Designing a minibinder against a CapA domain protein

The binder covers a surface of strands, loops and short stretches of helix on a capsule synthesis protein CapA domain-containing protein from Bacillus toyonensis. The surface mixes hydrophobic side chains with polar and charged ones, and the 65-residue binder meets it mainly with its own strands.

Target sequence: MLCLFLRYKWDSRSPSKPYLINQINTLQIKKEIQQAKQIADVVVLSLHFGTEYERLPNAEQVQLAKDFANQGADIIIGTHPHVLQPMTFIEREDGQRSLVIYSLGNFLSAQDKLYTKIGGIARIQVVKSTHHHKSRISLQHPTFLPTYTTYHNWRDFRVIPLQPLANRNMQYKEIQNI

Starting binder sequence: MSRVEKTFTDDDDERLTITIEQDGNKSSIIIKDSDGYAIKFIFDEDGDLIYMAFVDSNGRILFER

A model of the two together, with the target as the first chain:
Amino acid sequence: MLCLFLRYKWDSRSPSKPYLINQINTLQIKKEIQQAKQIADVVVLSLHFGTEYERLPNAEQVQLAKDFANQGADIIIGTHPHVLQPMTFIEREDGQRSLVIYSLGNFLSAQDKLYTKIGGIARIQVVKSTHHHKSRISLQHPTFLPTYTTYHNWRDFRVIPLQPLANRNMQYKEIQNI
Amino acid sequence: MSRVEKTFTDDDDERLTITIEQDGNKSSIIIKDSDGYAIKFIFDEDGDLIYMAFVDSNGRILFER
Repeated sequence: MLCLFLRYKWDSRSPSKPYLINQINTLQIKKEIQQAKQIADVVVLSLHFGTEYERLPNAEQVQLAKDFANQGADIIIGTHPHVLQPMTFIEREDGQRSLVIYSLGNFLSAQDKLYTKIGGIARIQVVKSTHHHKSRISLQHPTFLPTYTTYHNWRDFRVIPLQPLANRNMQYKEIQNI
Repeated sequence: MSRVEKTFTDDDDERLTITIEQDGNKSSIIIKDSDGYAIKFIFDEDGDLIYMAFVDSNGRILFER
């Protein structure tokens, strides 16, 4: 199974001509997604987009994720807000679905607000099945492991997984000792 | 049912409370800040995520799946 990763920064800092520049970039990105999907089984899209410290995706994030999923992006991972934003499926026009995580929050990064120390590790099972010489991709068993990043004097960074109680004794000791 | 809770406080008296529960074959994680916003996760017995919600200070669900 072949996976291709495409990475883009979404720049809305050009107030004089923001819509024209975004339209050109969107068309080029859509072409690159489509080309990647022709040669890969799974296309993973990494987007640096959204508004810092906003806990929900903005309308642009939602529309971009929908548009790129419809072009063949199977998994869309967001960064930039420095806080967790939702993970959900996007129902494509072709009847398939994509996974989007609008923001994974922070991981091994120095942020001074408590809620910006929450990040996560997303896991999804990707199944390729072949039937009658046709292959299809299925996304199964999504899960998410929230994390808490600790540091002292902007050093000694640790990422502490917030696991369900069955396997947690050492991890809660580490949280309590912060 | 098992439950563990930890509250973090910063120098500005902002707070972050993490609550982890096991109730039968399901577990949950709730992350609540001092502004009252919360994120809730529920996992099944296999560790798969079966519910996620973002909740405002009035208990209104802003997002769920």

All structures and binding outcomes here are computational predictions, and none has been measured. Each round mutates the current lead, initially the starting binder, and is compared with it.

1. Problem: What happens with phenylalanine in place of Ile20, on the binder's second strand? Solution: Computed binding goes up, and this becomes the current lead. The ring keeps isoleucine's contacts with target Leu162 and Leu165, and trades Pro164 and Tyr172 for Gln163. Binder Gln22 also gains a hydrogen bond to the backbone of target Ala166. A broad hydrophobic face probably suits this leucine-rich loop.

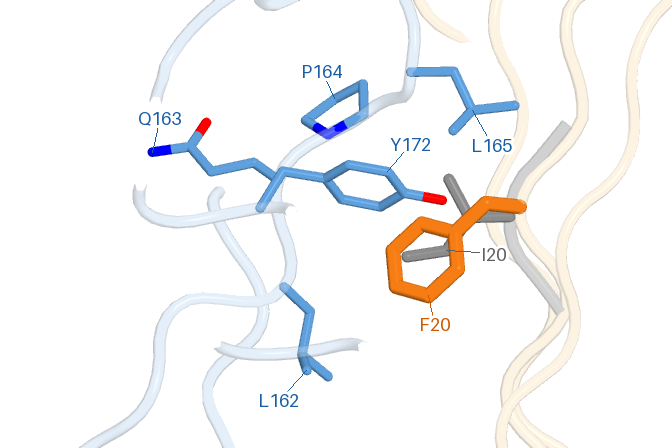
Phenylalanine (orange) in place of Ile20 (gray), with target Leu162, Gln163, Pro164, Leu165 and Tyr172 in blue. In every panel, a dashed line is a polar contact in that particular model; only those that persist from model to model count as bonds in the text.

2. Problem: How does the binder fare with isoleucine in place of Phe8 on the first strand and asparagine in place of Arg65 at the C-terminus? Solution: It ranks better, and both mutations carry forward. The smaller Ile8 keeps target Tyr148 but loses Ile178 in this model. Arg65 rests against target Thr88, whereas asparagine's short amide hydrogen-bonds to the backbone of Met87. That bond may help, but neither mutation is tested alone.

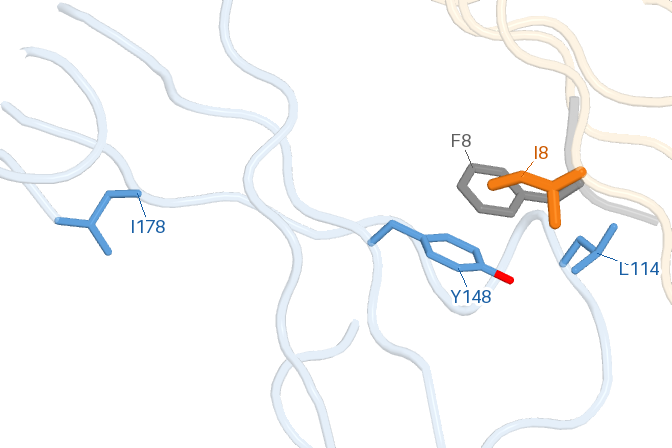
Isoleucine in place of Phe8, with target Leu114, Tyr148 and Ile178.

3. Problem: What follows from asparagine in place of Asp48, in a loop, and methionine in place of Phe54, on the fifth strand? Solution: A predicted loss, so the lead stands. Asn48 still touches target His141 but lacks aspartate's hydrogen bond to it. Met54 keeps target Leu56 and reaches Arg55, while giving up Leu84, Gln85 and Pro86. Losing either the charged acceptor or the flat ring could account for the result.

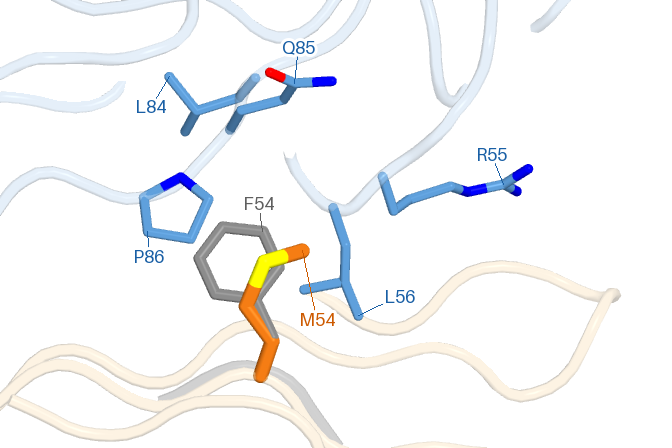
Methionine in place of Phe54, with target Arg55, Leu56, Leu84, Gln85 and Pro86.

4. Problem: What is the effect of phenylalanine in place of Leu49, in the loop before the fifth strand? Solution: Computed binding goes down, and leucine stays. The ring keeps target Thr143 and adds Met87 and Phe144, but Leu49's backbone hydrogen bond to target Pro142 disappears. Binder Phe43 also loses target Phe144. The new side chain may be gaining its contacts by pulling the loop out of position.

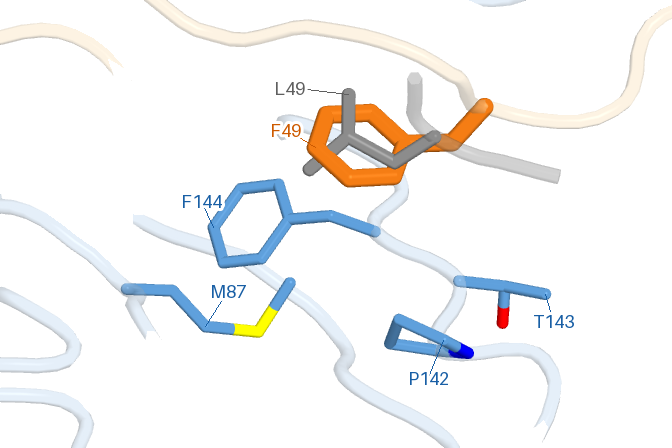
Phenylalanine in place of Leu49, with target Met87, Pro142, Thr143 and Phe144.

5. Problem: Where does the design rank with valine in place of Ile29 and leucine in place of Tyr37, on the third and fourth strands? Solution: It ranks better and becomes the current lead. Val29 keeps target Pro164 and releases Pro146, while neighbouring binder Ile31 picks up Pro146 and Leu162. Leu37 lies against target Arg55, as tyrosine does, and binder Glu14 gains a salt bridge to target Lys113. Smaller side chains may let the sheet settle more comfortably, though the credit belongs to the pair.

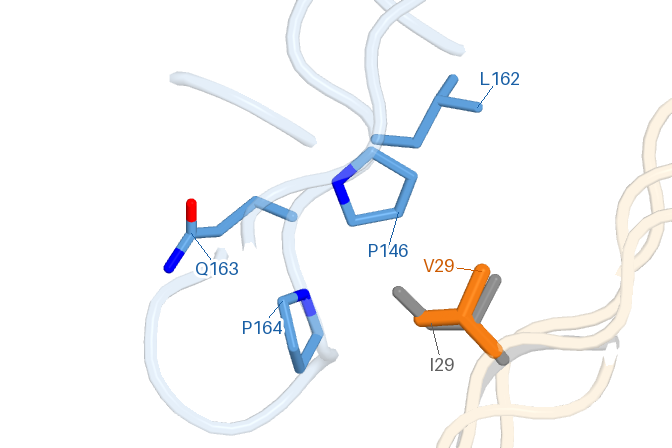
Valine in place of Ile29, with target Pro146, Leu162, Gln163 and Pro164.

6. Problem: What about phenylalanine in place of Leu49 together with tyrosine in place of Phe54? Solution: The pair ranks worse and is set aside. Tyr54 preserves the ring's contacts with target Leu56, Gln85 and Pro86 and adds a hydrogen bond to the backbone of Leu84. Phe49 reaches target Phe144 but again forfeits the backbone bond to Pro142. Given round 4, position 49 is the likelier cause.

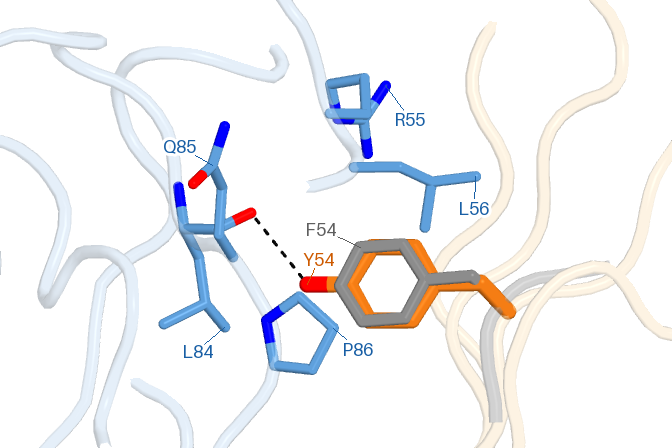
Tyrosine in place of Phe54, with target Arg55, Leu56, Leu84, Gln85 and Pro86.

7. Problem: How does computed binding respond to phenylalanine in place of Leu37 and glutamate in place of Asp48? Solution: It goes down, leaving the lead unchanged. Phe37 meets target Arg55 just as leucine does. Glu48 retains the negative charge and touches target His141, yet the hydrogen bond is gone. Aspartate's length may matter as well as its charge, although the larger ring at 37 could also contribute.

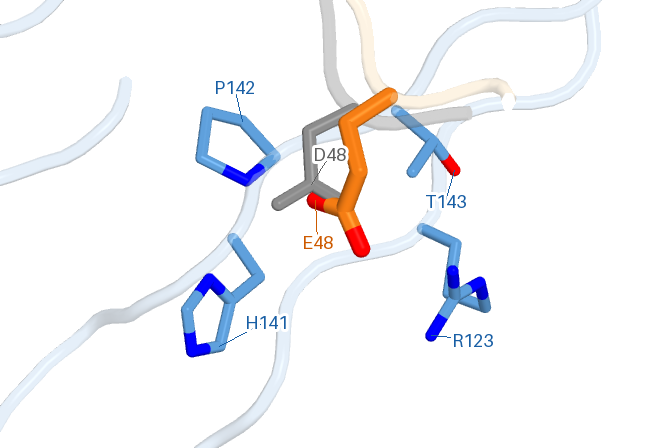
Glutamate in place of Asp48, with target Arg123, His141, Pro142 and Thr143.

8. Problem: What comes of methionine in place of Leu49 and proline in place of Phe63, on the sixth strand? Solution: A large predicted loss, and neither is kept. Met49 spreads from target Thr143 to Met87 and Phe144 but, like phenylalanine, loses the Pro142 backbone bond. Phe63 covers target Pro86 and Thr88, while proline makes no lasting contact. Proline also lacks the backbone NH used in strand pairing, so it may disturb the binder's sheet.

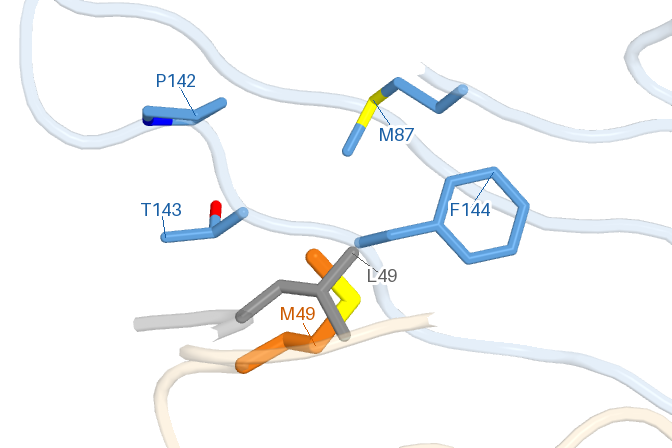
Methionine in place of Leu49, with target Met87, Pro142, Thr143 and Phe144.

9. Problem: How does phenylalanine in place of Leu49 fare alone on the lead from round 5? Solution: It ranks worse, so Leu49 remains. The ring touches target Met87, Pro142, Thr143 and Phe144, without leucine's backbone hydrogen bond to Pro142. Binder Glu14 also loses its salt bridge to target Lys113. Every replacement at 49 so far lacks that backbone bond, suggesting that loop geometry counts for more than extra side-chain contact.

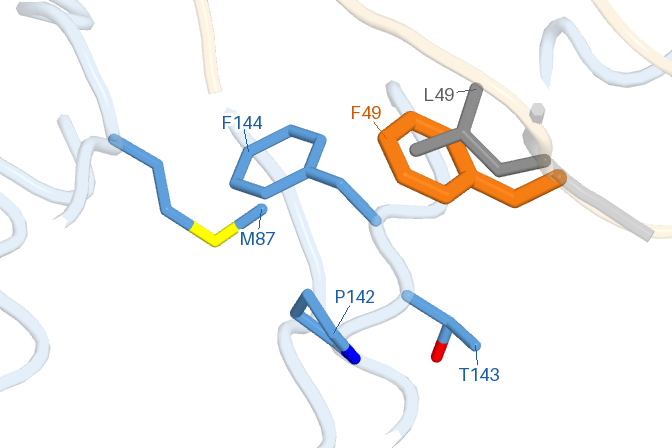
Phenylalanine in place of Leu49, with the old binder laid onto the new pose beside target Met87, Pro142, Thr143 and Phe144.

10. Problem: What do serine in place of Arg15 and phenylalanine in place of Leu16 do on the second strand? Solution: Computed binding falls sharply, and the lead holds. Position 15 only grazes target Leu114 with either side chain, and Phe16 has the same target partners as leucine: Leu114, Ile118 and Tyr148. Farther off, binder Glu14 loses its salt bridge, and Phe20 and Gln22 lose target Leu165. The bulkier ring may shift the strand, but an effect of Ser15 cannot be excluded.

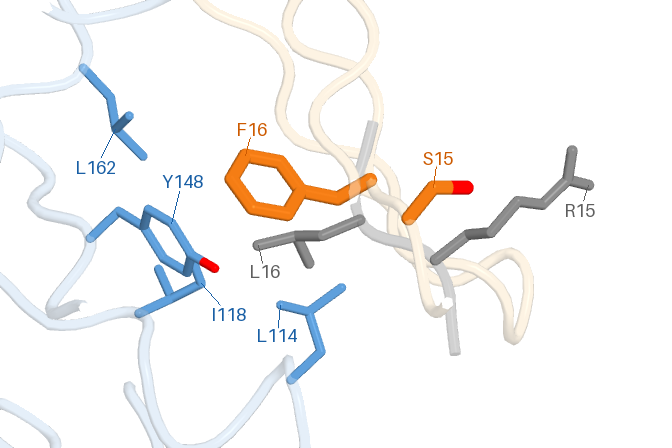
Phenylalanine in place of Leu16 and serine in place of Arg15, with target Leu114, Ile118, Tyr148 and Leu162.

11. Problem: What is predicted for glutamate in place of Asp33, on the third strand, and glutamine in place of Phe54? Solution: The design ranks far worse and is dropped. Glu33 preserves both the salt bridge to target Arg55 and the contact with Tyr115. Gln54 keeps only target Leu56, letting go of Gln85 and Pro86. A flexible polar side chain is plausibly a poor substitute for a ring against proline, though the two mutations are not separated.

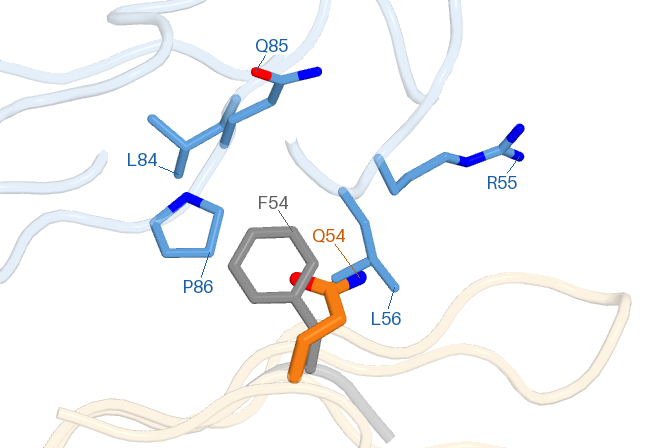
Glutamine in place of Phe54, with target Arg55, Leu56, Leu84, Gln85 and Pro86.

12. Problem: What results from isoleucine in place of Val4, on the first strand, and methionine in place of Ile31, on the third? Solution: A predicted loss, with no change of lead. Ile4 keeps target Tyr172 and adds Leu165. Met31 keeps target Ile118 and Pro146 but loses Leu162. Branched isoleucine may fit this hydrophobic patch better than flexible methionine, although this pair alone cannot show it.

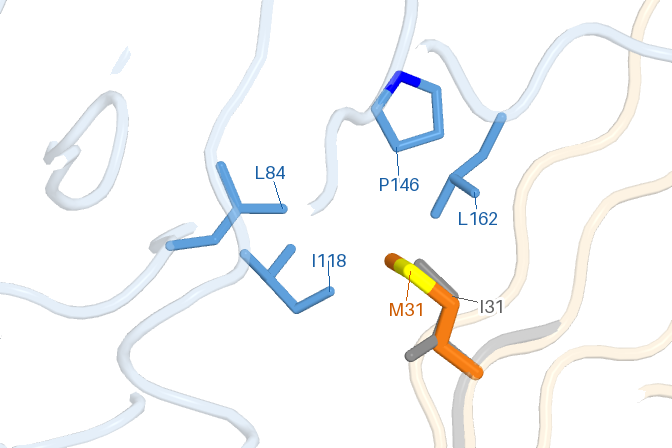
Methionine in place of Ile31, with target Leu84, Ile118, Pro146 and Leu162.

13. Problem: What does tyrosine in place of Phe54 do by itself? Solution: Computed binding is about the same, and Phe54 stays. Tyrosine keeps target Leu56, Gln85 and Pro86, adds Arg55 and hydrogen-bonds to the Leu84 backbone. Elsewhere, binder Ile31 loses target Pro146 and binder Leu49 loses target Thr143. The ring seems to be what matters, and its tolerance here supports Phe49 as the cause of the loss in round 6.

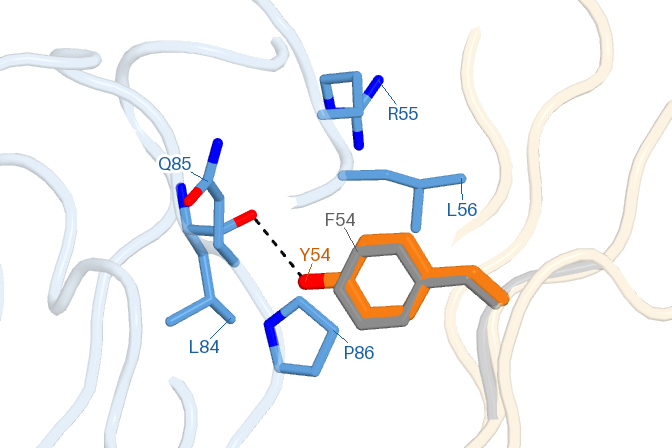
Tyrosine in place of Phe54, with target Arg55, Leu56, Leu84, Gln85 and Pro86.

14. Problem: And isoleucine in place of Val4 by itself? Solution: The ranking is essentially unchanged, so the lead keeps valine. The extra carbon again reaches target Leu165 while Tyr172 is retained, with no clear predicted benefit. Either branched side chain appears acceptable, which points to Met31 as the liability in round 12.

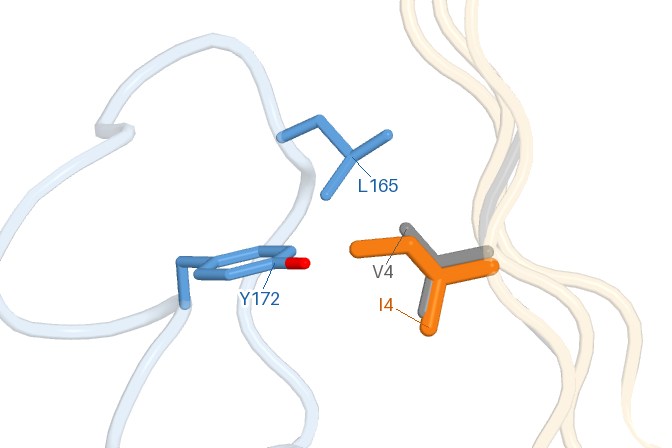
Isoleucine in place of Val4, with target Leu165 and Tyr172.

15. Problem: How does the design rank with phenylalanine in place of Lys6, on the first strand, and serine in place of Phe20? Solution: Far worse, and both are discarded. Phe6 keeps target Ile175 and Gln176 and adds Leu162 and Tyr172. Ser20 hydrogen-bonds to the backbone of target Leu165 but gives up the ring's packing against Leu162, Gln163, Leu165 and Ile175. Together with round 1, this suggests that position 20 needs hydrophobic bulk, though Phe6 may share responsibility.

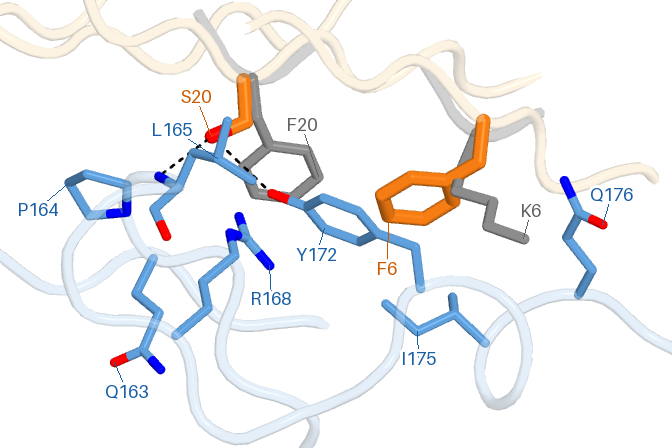
Serine in place of Phe20 and phenylalanine in place of Lys6, with target Gln163, Pro164, Leu165, Tyr172, Ile175 and Gln176.

16. Problem: What happens with valine in place of Asp10, on the first strand? Solution: Computed binding drops steeply, and aspartate is retained. Both side chains touch target Leu114, so the contacts do not explain the result. Aspartate might help shape the nearby turn or supply useful charge, but that is conjecture.

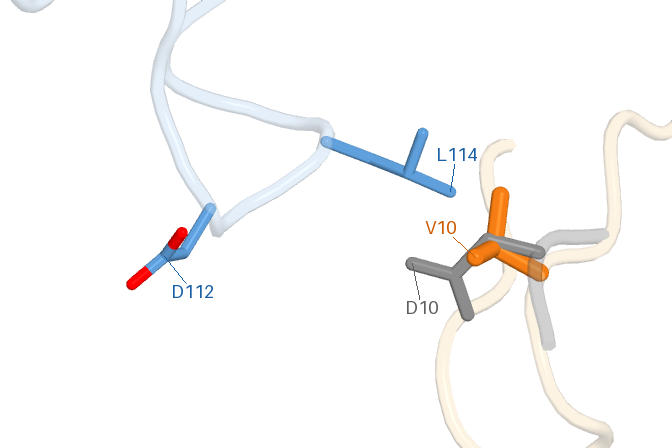
Valine in place of Asp10, with target Asp112 and Leu114.

The best design overall is the lead from round 5, which carries Ile8, Phe20, Val29, Leu37 and Asn65. It ranks far better than the starting binder, and its interface is predicted with confidence.

Final binder sequence: MSRVEKTITDDDDERLTITFEQDGNKSSVIIKDSDGLAIKFIFDEDGDLIYMAFVDSNGRILFEN

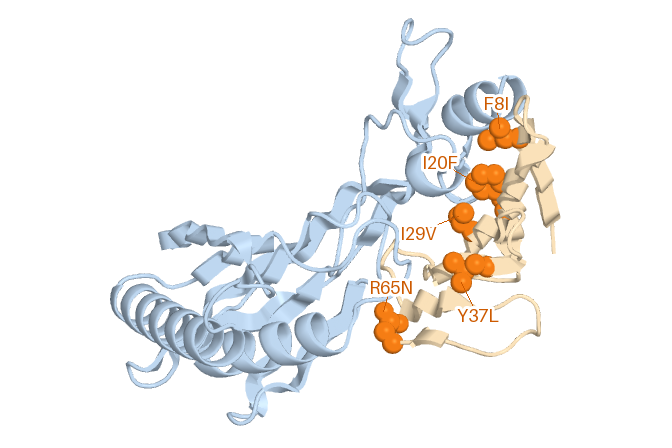
The whole final complex, with the target in pale blue, the binder in pale orange and the side chains that differ from the start as orange spheres.

The predictions favor a hydrophobic binder face with side chains of the right size at each site. They favor an aromatic ring at binder position 20, against target Leu162 and Leu165, and phenylalanine or tyrosine at 54, over target Leu56 and Pro86. Binder Phe41 and Phe43 cover target Phe144, though neither is varied, and Phe63 covers target Pro86 and Thr88. Between the rings, the preferred designs use aliphatic residues at 8, 16, 29, 31 and 37, notably Leu16 and Ile31 around target Ile118.

Among polar interactions, the predictions favor keeping binder Asp48 bonded to target His141 and the backbone of binder Leu49 bonded to target Pro142. The best design also pairs its Glu14 with target Lys113, its Asp33 with target Arg55, and its Asn65 with the backbone of target Met87.

The clearest changes to avoid are phenylalanine at 49 and valine at 10, each a predicted loss on its own. Paired mutations also argue, less directly, against removing the rings at 20, 54 or 63, enlarging Leu16, or replacing Ile31 or Asp48. On this target, extra contacts do not by themselves bring a predicted gain, particularly when a backbone hydrogen bond is lost in exchange.